Tuning an antibody against the phosphokinase PhnN

The surface this antibody covers on ribose 1,5-bisphosphate phosphokinase PhnN is a mix of helices, strands and loops. The light chain lies against a helix and the strands beside it, while the heavy chain reaches from a histidine-bearing loop to other helices carrying arginines.

Target sequence: MGCLIYLVGASGVGKDTLLAAARQRYPEWLVAHRYVTRDSGASENSVFLTPEEFMARRRAGLFALSWEAHGLHYGLGIELDAWLARDRVVLVNGSRRALPSARARFGAALTPVVMTASDEVLRARLRRRGREDEAEIEDRLARHRELRDALPELPRLDNGGPLDLTLAALERLVDGEVMA

Starting antibody Fv: VH: DVQLQESGPSLVKPSQTLSLTCSVTGDSIDEDTWSWIRKFPGNRLEYMGYVDDDGDTYYNPSLKSRISITRDTSKNQYYLDLNSVTTEDTATYYCANDPFDYWGQGTLVTVSA VL: DIVLTQSPATLSVTPGNSVSLSCRASQSVSEYLHWYQQKSHESPRLLIKYVDELESGIPSRFRGRGRGTRFRLSINSVETEDFGMYFCQQNYGGRYTFGGGTKLEIK

The predicted pose of the binder on its target:
């Protein structure tokens, strides 16, 4: 049975950047798409579905995992089952909201991982992104601390430094799960 | 079992801020989306807004300049502040999760001079 | 905003008879339409989500149907515990609105 690395972490911690880099560095690893009911433009990791198409696929049982947030729907497709059955390493941009369902669905194949960065790094990234004012940035930092502290039993992946170091840490984590 | 309970004043004067607390038991508020809904005299329901598991908020545009929804995960509570109330804000206020599986009992707030 | 219009405003029925309540949306909400019951002095209770998915613990005499802009809630053989207010609600595109309600009362 394969290994499903389920990344959780606050906005701005760098989940999608890490996934893009891992796809290039480790071509035998698979990165799952998120199906989402918001058209947010070009993204390698997201596939837009109209609300109608999303519901049709949900009713047909084509999502291994689905959840709602912000009045939008998100899904991970049943292709995950086929990939795990072929002993693949699979990475996903996960949702903490969906983590209990993911544990129930995938069992021992699932490895949830909390991505972290220092407050200073996150603040700088959120300012550079330009979508939040200073009060919103401080609210997001508070939520990052809450997420970081809420799941103390899970492996951590620090993304506060060079991306290559984060990739090396991710590879060691995956090797530990495969050898187990 | 998840339970929600509203608390706060039952009477607020016009131009003041209406402040309500929702206490949640049986679930952690940092793992879900939490909403405020109100029911006016005459049975009209209005969705007011939410705070989600990331702490992001959405507010009904009709209330956007007057509403604030916040949370305190250490107390497992979330809050409604509605500024500059008028008698038209008299309603029963409910807290609920999203997609509204669990509701509080509701608290009637009267806005009167 | 998407307006939900419920009809009739009041529906009188003798227990044992069946009823059908209407909800009309001002524009398509696809299948993102849900039904709630609210009895006197109680909070709303979710009955049906996504048009026809009966919530756990809700009696099978409740049934939803429709799509797009026209939806109905049916109650087969109304029981005395069913009297109260019924609301439809939509969340298409991340915006939440409620219908004006239908009062179901004893004839």
């Amino acid at each position: 049975m394969g290994c499903l690395i389920y990344l959780v972490g606050a906005s701005g911690v760098g989940k999608d950047t890490l996934l893009a880099a891992a796809r290039q560095r480790y071509p035998e690893w698979l990165v799952a798409h998120r199906y989402v009911t918001r058209d947010s433009g070009a993204s390698e990791n997201s596939v837009f579905l109209t609300p109608e198409e999303f519901m049709a696929r949900r009713r047909a049982g084509l999502f291994a995992l689905s959840w709602e947030a912000h009045g939008l729907h998100y899904g991970l497709g049943i292709e995950l089952d086929a990939w795990l059955a072929r002993d693949r390493v699979v990475l996903v941009n996960g949702s903490r909201r969906a983590l209990p369902s993911a544990r129930a669905r995938f069992g021992a194949a699932l490895t949830p991982v909390v991505m972290t960065a220092s407050d200073e790094v996150l603040r700088a990234r959120l300012r550079r992104r330009g979508r939040e004012d200073e009060a919103e940035i401080e609210d997001r930092l508070a939520r990052h601390r809450e997420l970081r502290d809420a799941l103390p039993e899970l492996p951590r992946l620090d993304n506060g430094g060079p991306l290559d170091l984060t990739l090396a840490a991710l590879e060691r984590l995956v090797d530990g799960e495969v050898m187990a | 079992d998840v339970q929600l309970q509203e608390s706060g004043p039952s009477l607020v004067k016009p131009s003041q801020t209406l402040s309500l607390t929702c206490s949640v038991t049986g679930d952690s508020i940092d793992e879900d989306t939490w909403s405020w809904i109100r029911k006016f005299p005459g049975n009209r329901l209005e969705y007011m807004g939410y705070v989600d598991d990331d702490g992001d908020t959405y507010y009904n545009p009709s209330l956007k300049s007057r509403i604030s929804i916040t949370r305190d995960t250490s107390k497992n509570q979330y809050y409604l502040d509605l500024n500059s109330v008028t008698t038209e804000d008299t309603a029963t206020y409910y807290c609920a999760n999203d997609p509204f599986d669990y509701w509080g009992q509701g608290t009637l707030v009267t806005v009167s001079a | 905003d998407i307006v939900l219009t419920q009809s009739p405003a009041t529906l009188s029925v003798t227990p044992g008879n069946s009823v059908s309540l209407s909800c009309r949306a001002s524009q398509s909400v696809s299948e993102y339409l849900h039904w709630y019951q609210q009895k006197s002095h109680e909070s709303p209770r979710l009955l049906i989500k996504y048009v026809d998915e009966l919530e756990s613990g809700i009696p099978s005499r409740f049934r939803g149907r429709g799509r797009g802009t026209r939806f109905r809630l049916s109650i087969n053989s109304v029981e005395t515990e069913d009297f109260g207010m019924y609301f439809c609600q939509q969340n298409y595109g991340g915006r939440y609105t409620f219908g004006g309600g239908t009062k179901l009362e004893i004839k």

Nothing here is measured: structures and outcomes alike are computed. Antibody residues carry H: for heavy or L: for light, and target residues have no prefix. Numbering runs sequentially along each chain, not by an antibody scheme. Each round mutates the baseline, the best design so far.

Q: What does L:E31P do? In CDR-L1, L:Glu31 rests against Met55 and forms a salt bridge with Arg59.

A: Predicted binding is weaker, so the baseline stays. The variant cannot be placed reliably on the target, but proline probably costs the salt bridge and may distort the loop.

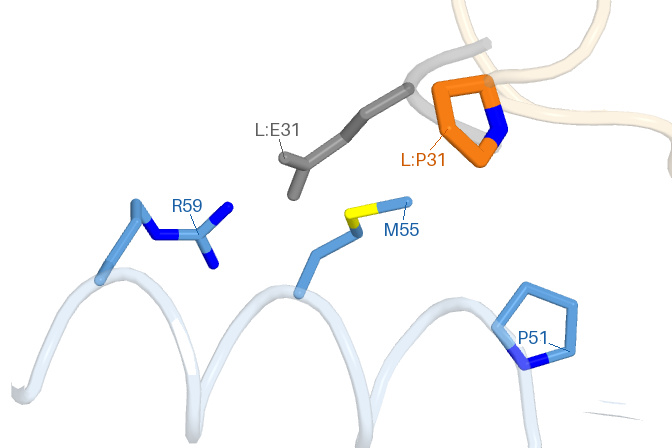
L:E31P beside Pro51, Met55 and Arg59, with the old side chain gray, the new one orange and target residues blue. Dashes in these pictures mark polar contacts in a single prediction; only those that persist from model to model count as bonds in the text.

Q: How does L:Y32N + L:D52E fare? L:Tyr32 lies against Pro51, Met55 and His73 and hydrogen-bonds to the Pro51 backbone. L:Asp52, in CDR-L2, pairs with Arg59.

A: It comes out behind in the prediction, with no trustworthy pose. Losing the broad aromatic ring seems costlier than lengthening an acid, though the round does not separate them.

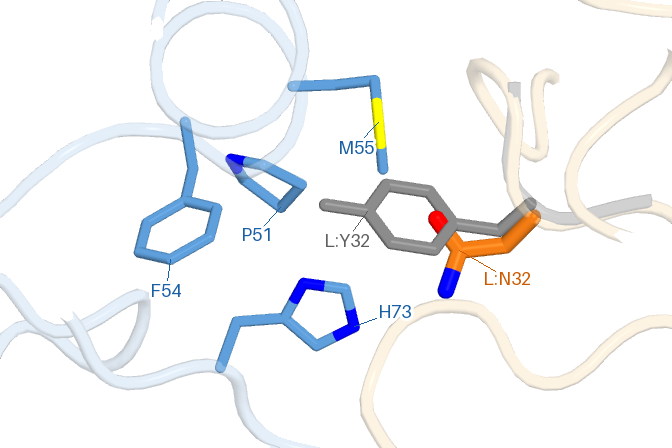
L:Y32N laid onto the baseline pose, near Pro51, Phe54, Met55 and His73.

Q: What about H:D32N + H:G55Q + L:S30E? H:Asp32 forms a salt bridge with Arg97, H:Gly55 grazes Arg143, and L:Ser30 sits against Glu52.

A: The combination is inferior by the score, and its placement is uncertain. Neutralizing a partner of Arg97 and putting an acid beside Glu52 are both plausible penalties.

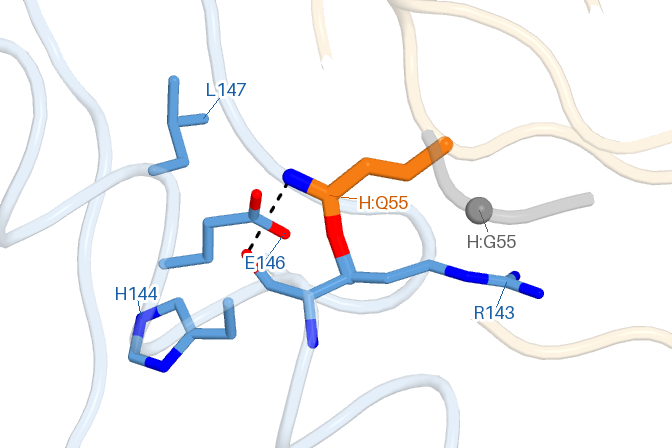
H:G55Q with Arg143, His144, Glu146 and Leu147.

Q: What happens with H:T33D? This CDR-H1 threonine only brushes Arg97.

A: Predicted binding is far stronger, making this the new baseline. H:Asp33 forms a salt bridge with Arg97 and a hydrogen bond to the His70 backbone. These apparently outweigh losing the H:Tyr50 hydrogen bond to His70 and the L:Tyr50 packing against His73.

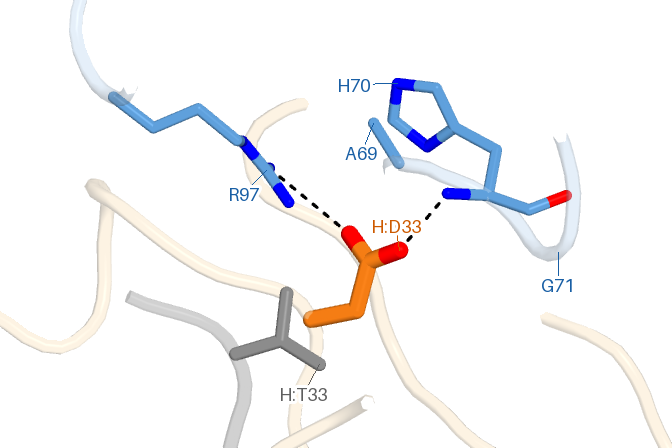
H:T33D among Ala69, His70, Gly71 and Arg97.

Q: How does H:D52N + L:Y50H compare? H:Asp52, in CDR-H2, touches and hydrogen-bonds to His70. L:Tyr50, in CDR-L2, lies against Met55 and Arg58 and hydrogen-bonds to Glu68, His73 and, through its backbone, Arg59.

A: The pair is predicted to be damaging and is dropped. H:Asn52 hardly reaches His70, and L:His50 keeps only the Glu68 bond. New packing by H:Asp33 on His70 and L:Asn91 on Gly71 seems too little to compensate.

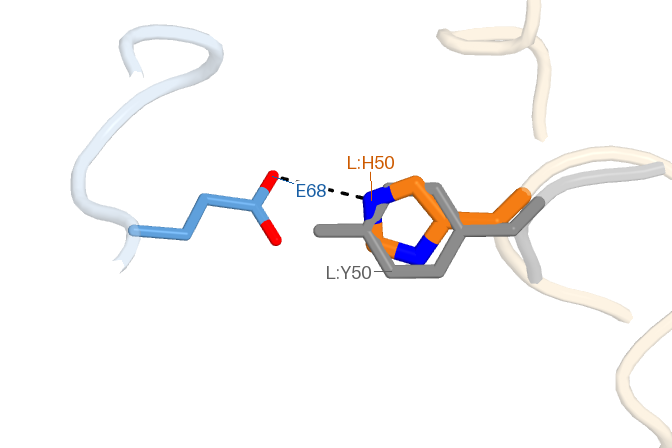
L:Y50H and Glu68, with the old binder laid onto the new pose.

Q: What follows from L:Y32N + L:Y92I + L:Y96W? L:Tyr32 covers Pro51, Met55 and His73. In CDR-L3, L:Tyr92 leans on Pro51 and Glu52, hydrogen-bonding to the latter, while L:Tyr96 skims Gly71.

A: This variant comes out far behind in the prediction and has no dependable pose. Stripping both rings from around Pro51 is a likely cause, though the bulkier tryptophan could contribute.

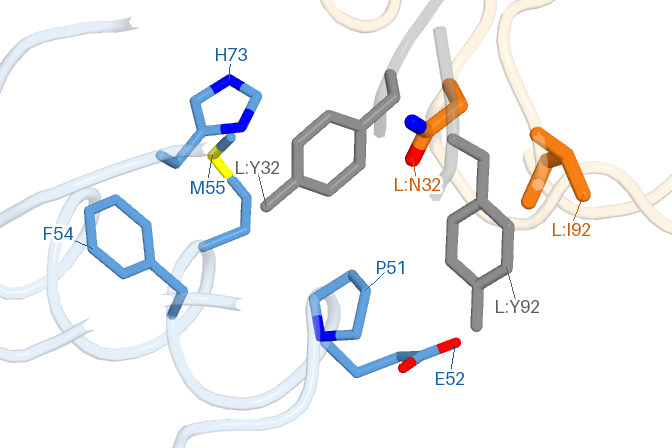
L:Y32N + L:Y92I laid onto the baseline pose, near Pro51, Glu52, Met55 and His73.

Q: What does H:I29N + H:D54E + H:D98N change? H:Ile29 in CDR-H1 and H:Asp98 in CDR-H3 make no lasting contact, while the backbone of H:Asp54 in CDR-H2 hydrogen-bonds to Arg140.

A: It is superior by the score and becomes the baseline. H:Asn29 settles against Arg96 and Arg97, and H:Asn98 grazes Arg97. H:Glu54 keeps the backbone bond, packs against Arg140 and hydrogen-bonds to Ser11, plausibly thanks to its longer reach. Elsewhere, H:Glu31 gains a bond to Ser95 and H:Thr73 one to Asp139, while H:Asp33 loses its salt bridge. No single mutation can take the credit.

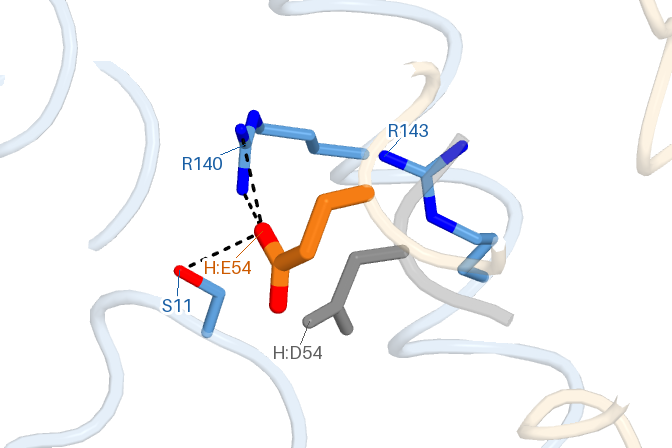
H:D54E with Ser11, Arg140 and Arg143.

Q: What about H:S28V + H:N29Y? H:Ser28 is at the fringe of Arg96, and H:Asn29 rests on Arg96 and Arg97.

A: The pair is predicted to be advantageous and is carried forward. H:Val28 remains peripheral, and H:Tyr29 meets the same arginines. A ring may cover their flat charged groups better, but such similar contacts leave the gain largely unexplained.

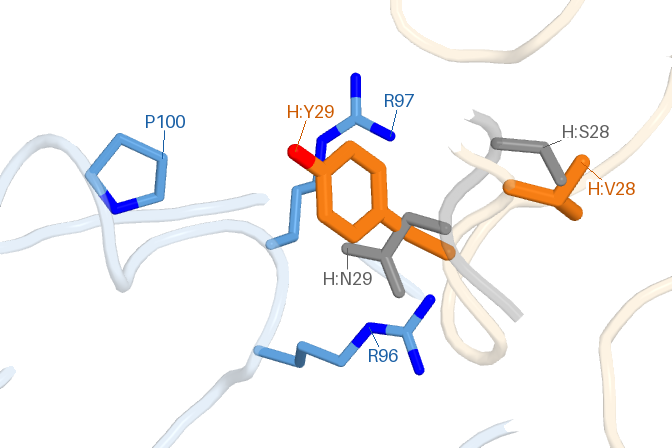
H:S28V + H:N29Y beside Arg96, Arg97 and Pro100.

Q: How does H:D32Y + H:D33E + L:E53S fare? H:Asp32 pairs with Arg97, H:Asp33 bonds to the His70 backbone, and L:Glu53 pairs with Arg58.

A: Predicted binding is weaker, and the baseline holds. H:Tyr32 touches Ala69 and Arg97 and bonds to Ser95 and the Arg96 backbone. H:Glu33 keeps the His70 bond and bridges to Arg97. However, L:Ser53 scarcely meets Arg58, H:Tyr29 leaves Arg97, and H:Asp53 loses its bond to His70. Giving up acids beside arginines may cost more than the new contacts return.

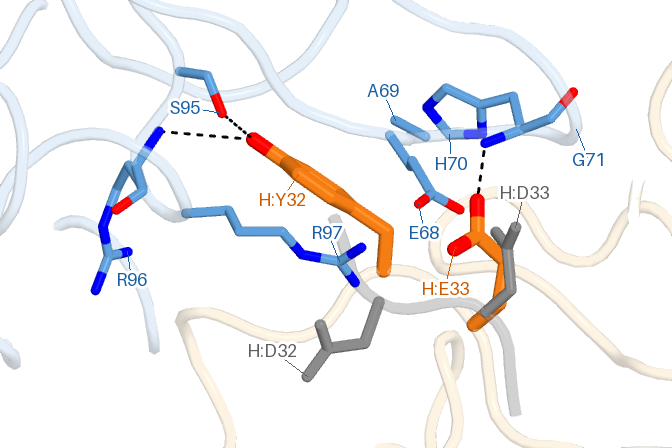
H:D32Y + H:D33E near Ala69, His70, Ser95, Arg96 and Arg97.

Q: What happens with H:N97K + L:Y50F? H:Asn97, in CDR-H3, lightly touches Arg97. L:Tyr50 lies against Met55, Arg58 and His73 and hydrogen-bonds to Glu68.

A: The pair is predicted to be tolerated, with no real gain, so the baseline stays. L:Phe50 keeps the packing and now rests on Glu68, suggesting that the ring matters more than its hydroxyl. H:Lys97 puts a positive charge near Arg97, perhaps offset by a new salt bridge from H:Glu31 to Arg34.

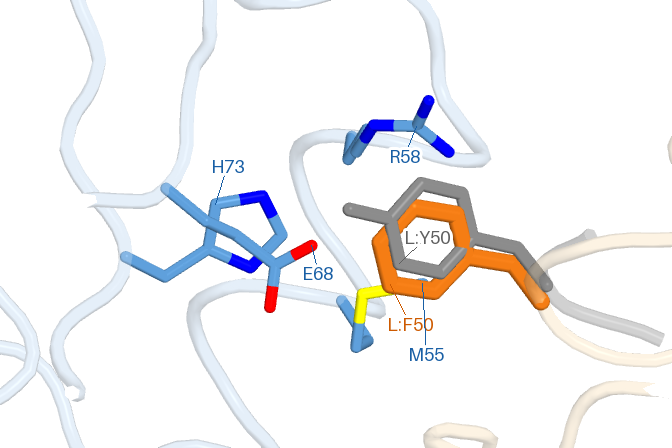
L:Y50F with Met55, Arg58, Glu68 and His73.

Q: How does H:Y29N + H:D56N + H:N98L compare? H:Tyr29 covers Arg96 and Arg97, H:Asp56 has no stable contact in this baseline, and H:Asn98 brushes Arg97.

A: It comes out about level in the prediction and is not adopted. H:Asn29 only grazes the arginines, H:Asn56 and H:Leu98 find no steady partner, and H:Asp30 gains packing on Arg143. H:Tyr29 thus looks dispensable in this combination, a caution against crediting it alone for the earlier gain.

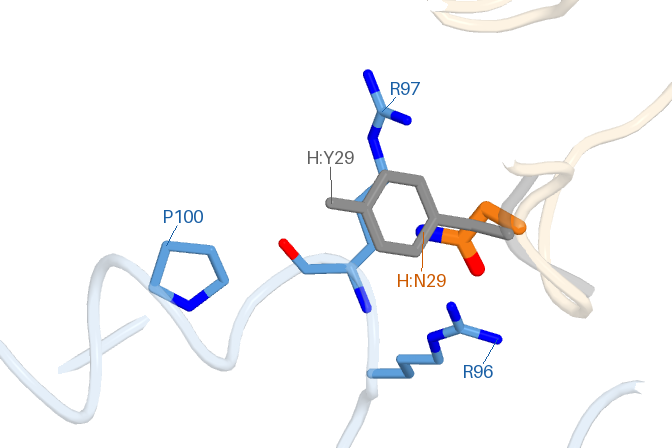
H:Y29N beside Arg96, Arg97 and Pro100.

Q: What does L:E31Q + L:Y50K do? L:Glu31 touches Met55 and pairs with Arg59, while L:Tyr50 spans Met55, Arg58, Glu68 and His73.

A: The variant is far inferior by the score, and its contacts cannot be read reliably. Removing an acid and adding a lysine near Arg58 and Arg59 probably spoils the charge match, on top of losing the ring.

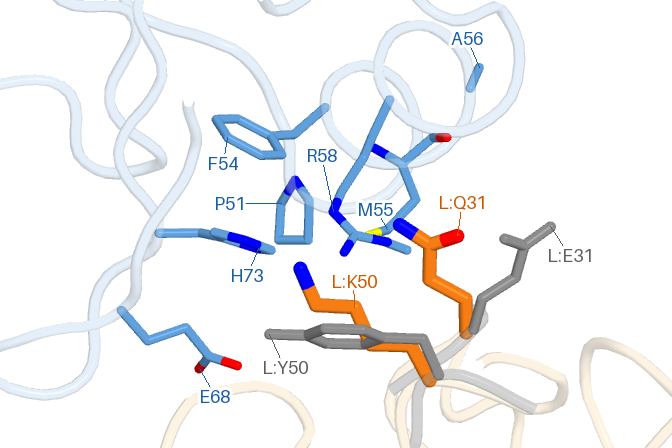
L:E31Q + L:Y50K laid onto the baseline pose, near Met55, Arg58, Glu68 and His73.

Q: What follows from L:Y32R? L:Tyr32 sits against Pro51, Met55 and His73, now hydrogen-bonding to His73.

A: Predicted binding is much weaker, and no convincing pose emerges. This lone mutation ties the loss to its position. A flexible, charged chain presumably replaces a ring poorly on this largely nonpolar patch.

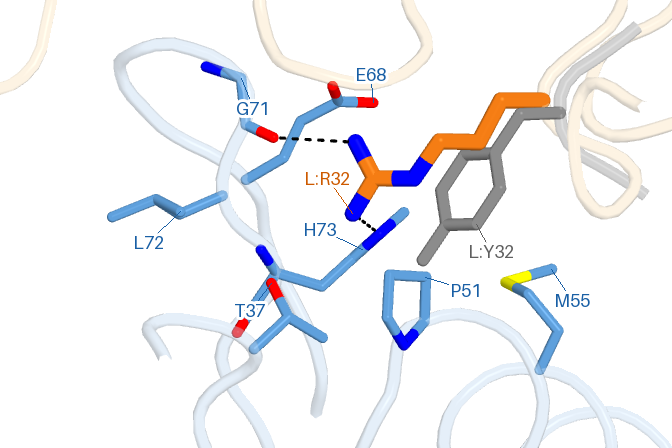
L:Y32R with Pro51, Met55, Glu68 and His73.

Q: What about H:P99Q + L:Y32F? H:Pro99, in CDR-H3, rests on Arg97, and L:Tyr32 has the same packing and His73 bond as before.

A: The pair comes out behind in the prediction. H:Gln99 still touches Arg97 and adds a hydrogen bond to it, and L:Tyr50 gains bonds to Arg59 and His73. L:Phe32 retains the packing but loses its own His73 bond. Either the missing hydroxyl or a loop loosened by removing proline could be responsible.

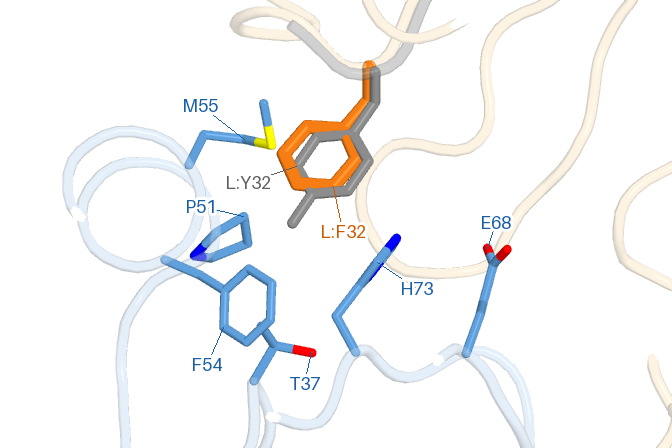
L:Y32F among Pro51, Phe54, Met55 and His73.

The best design overall is the baseline from round eight, far ahead of the start in the prediction. It carries H:S28V + H:I29Y + H:T33D + H:D54E + H:D98N, with the light chain unchanged.

Final sequence: VH: DVQLQESGPSLVKPSQTLSLTCSVTGDVYDEDDWSWIRKFPGNRLEYMGYVDDEGDTYYNPSLKSRISITRDTSKNQYYLDLNSVTTEDTATYYCANNPFDYWGQGTLVTVSA VL: DIVLTQSPATLSVTPGNSVSLSCRASQSVSEYLHWYQQKSHESPRLLIKYVDELESGIPSRFRGRGRGTRFRLSINSVETEDFGMYFCQQNYGGRYTFGGGTKLEIK

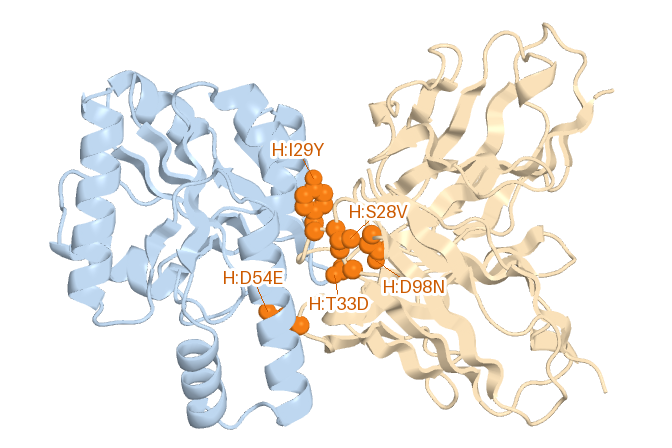
The final complex, with the target pale blue, the antibody pale orange and side chains that differ from the start as orange spheres.

Against PhnN, the predictions favor acids facing the target's arginines: H:Asp32 and H:Asp101 at Arg97, H:Glu54 at Arg140, L:Glu31 and L:Asp52 at Arg59, and L:Glu53 at Arg58. They also favor aspartates hydrogen-bonding to His70, namely H:Asp52, H:Asp53 and especially H:Asp33, the only gain traced to a single mutation.

On the light chain, they favor aromatic rings over Pro51, Met55 and His73, supplied by L:Tyr32, L:Tyr92 and L:Tyr50, where phenylalanine also appears acceptable. Heavy-chain positions 29, 56 and 98 look more forgiving. The predictions argue most clearly against arginine in place of L:Tyr32. With less certainty, they also discourage shrinking those light-chain rings, removing acids that pair with arginines, and putting positive charge beside Arg58.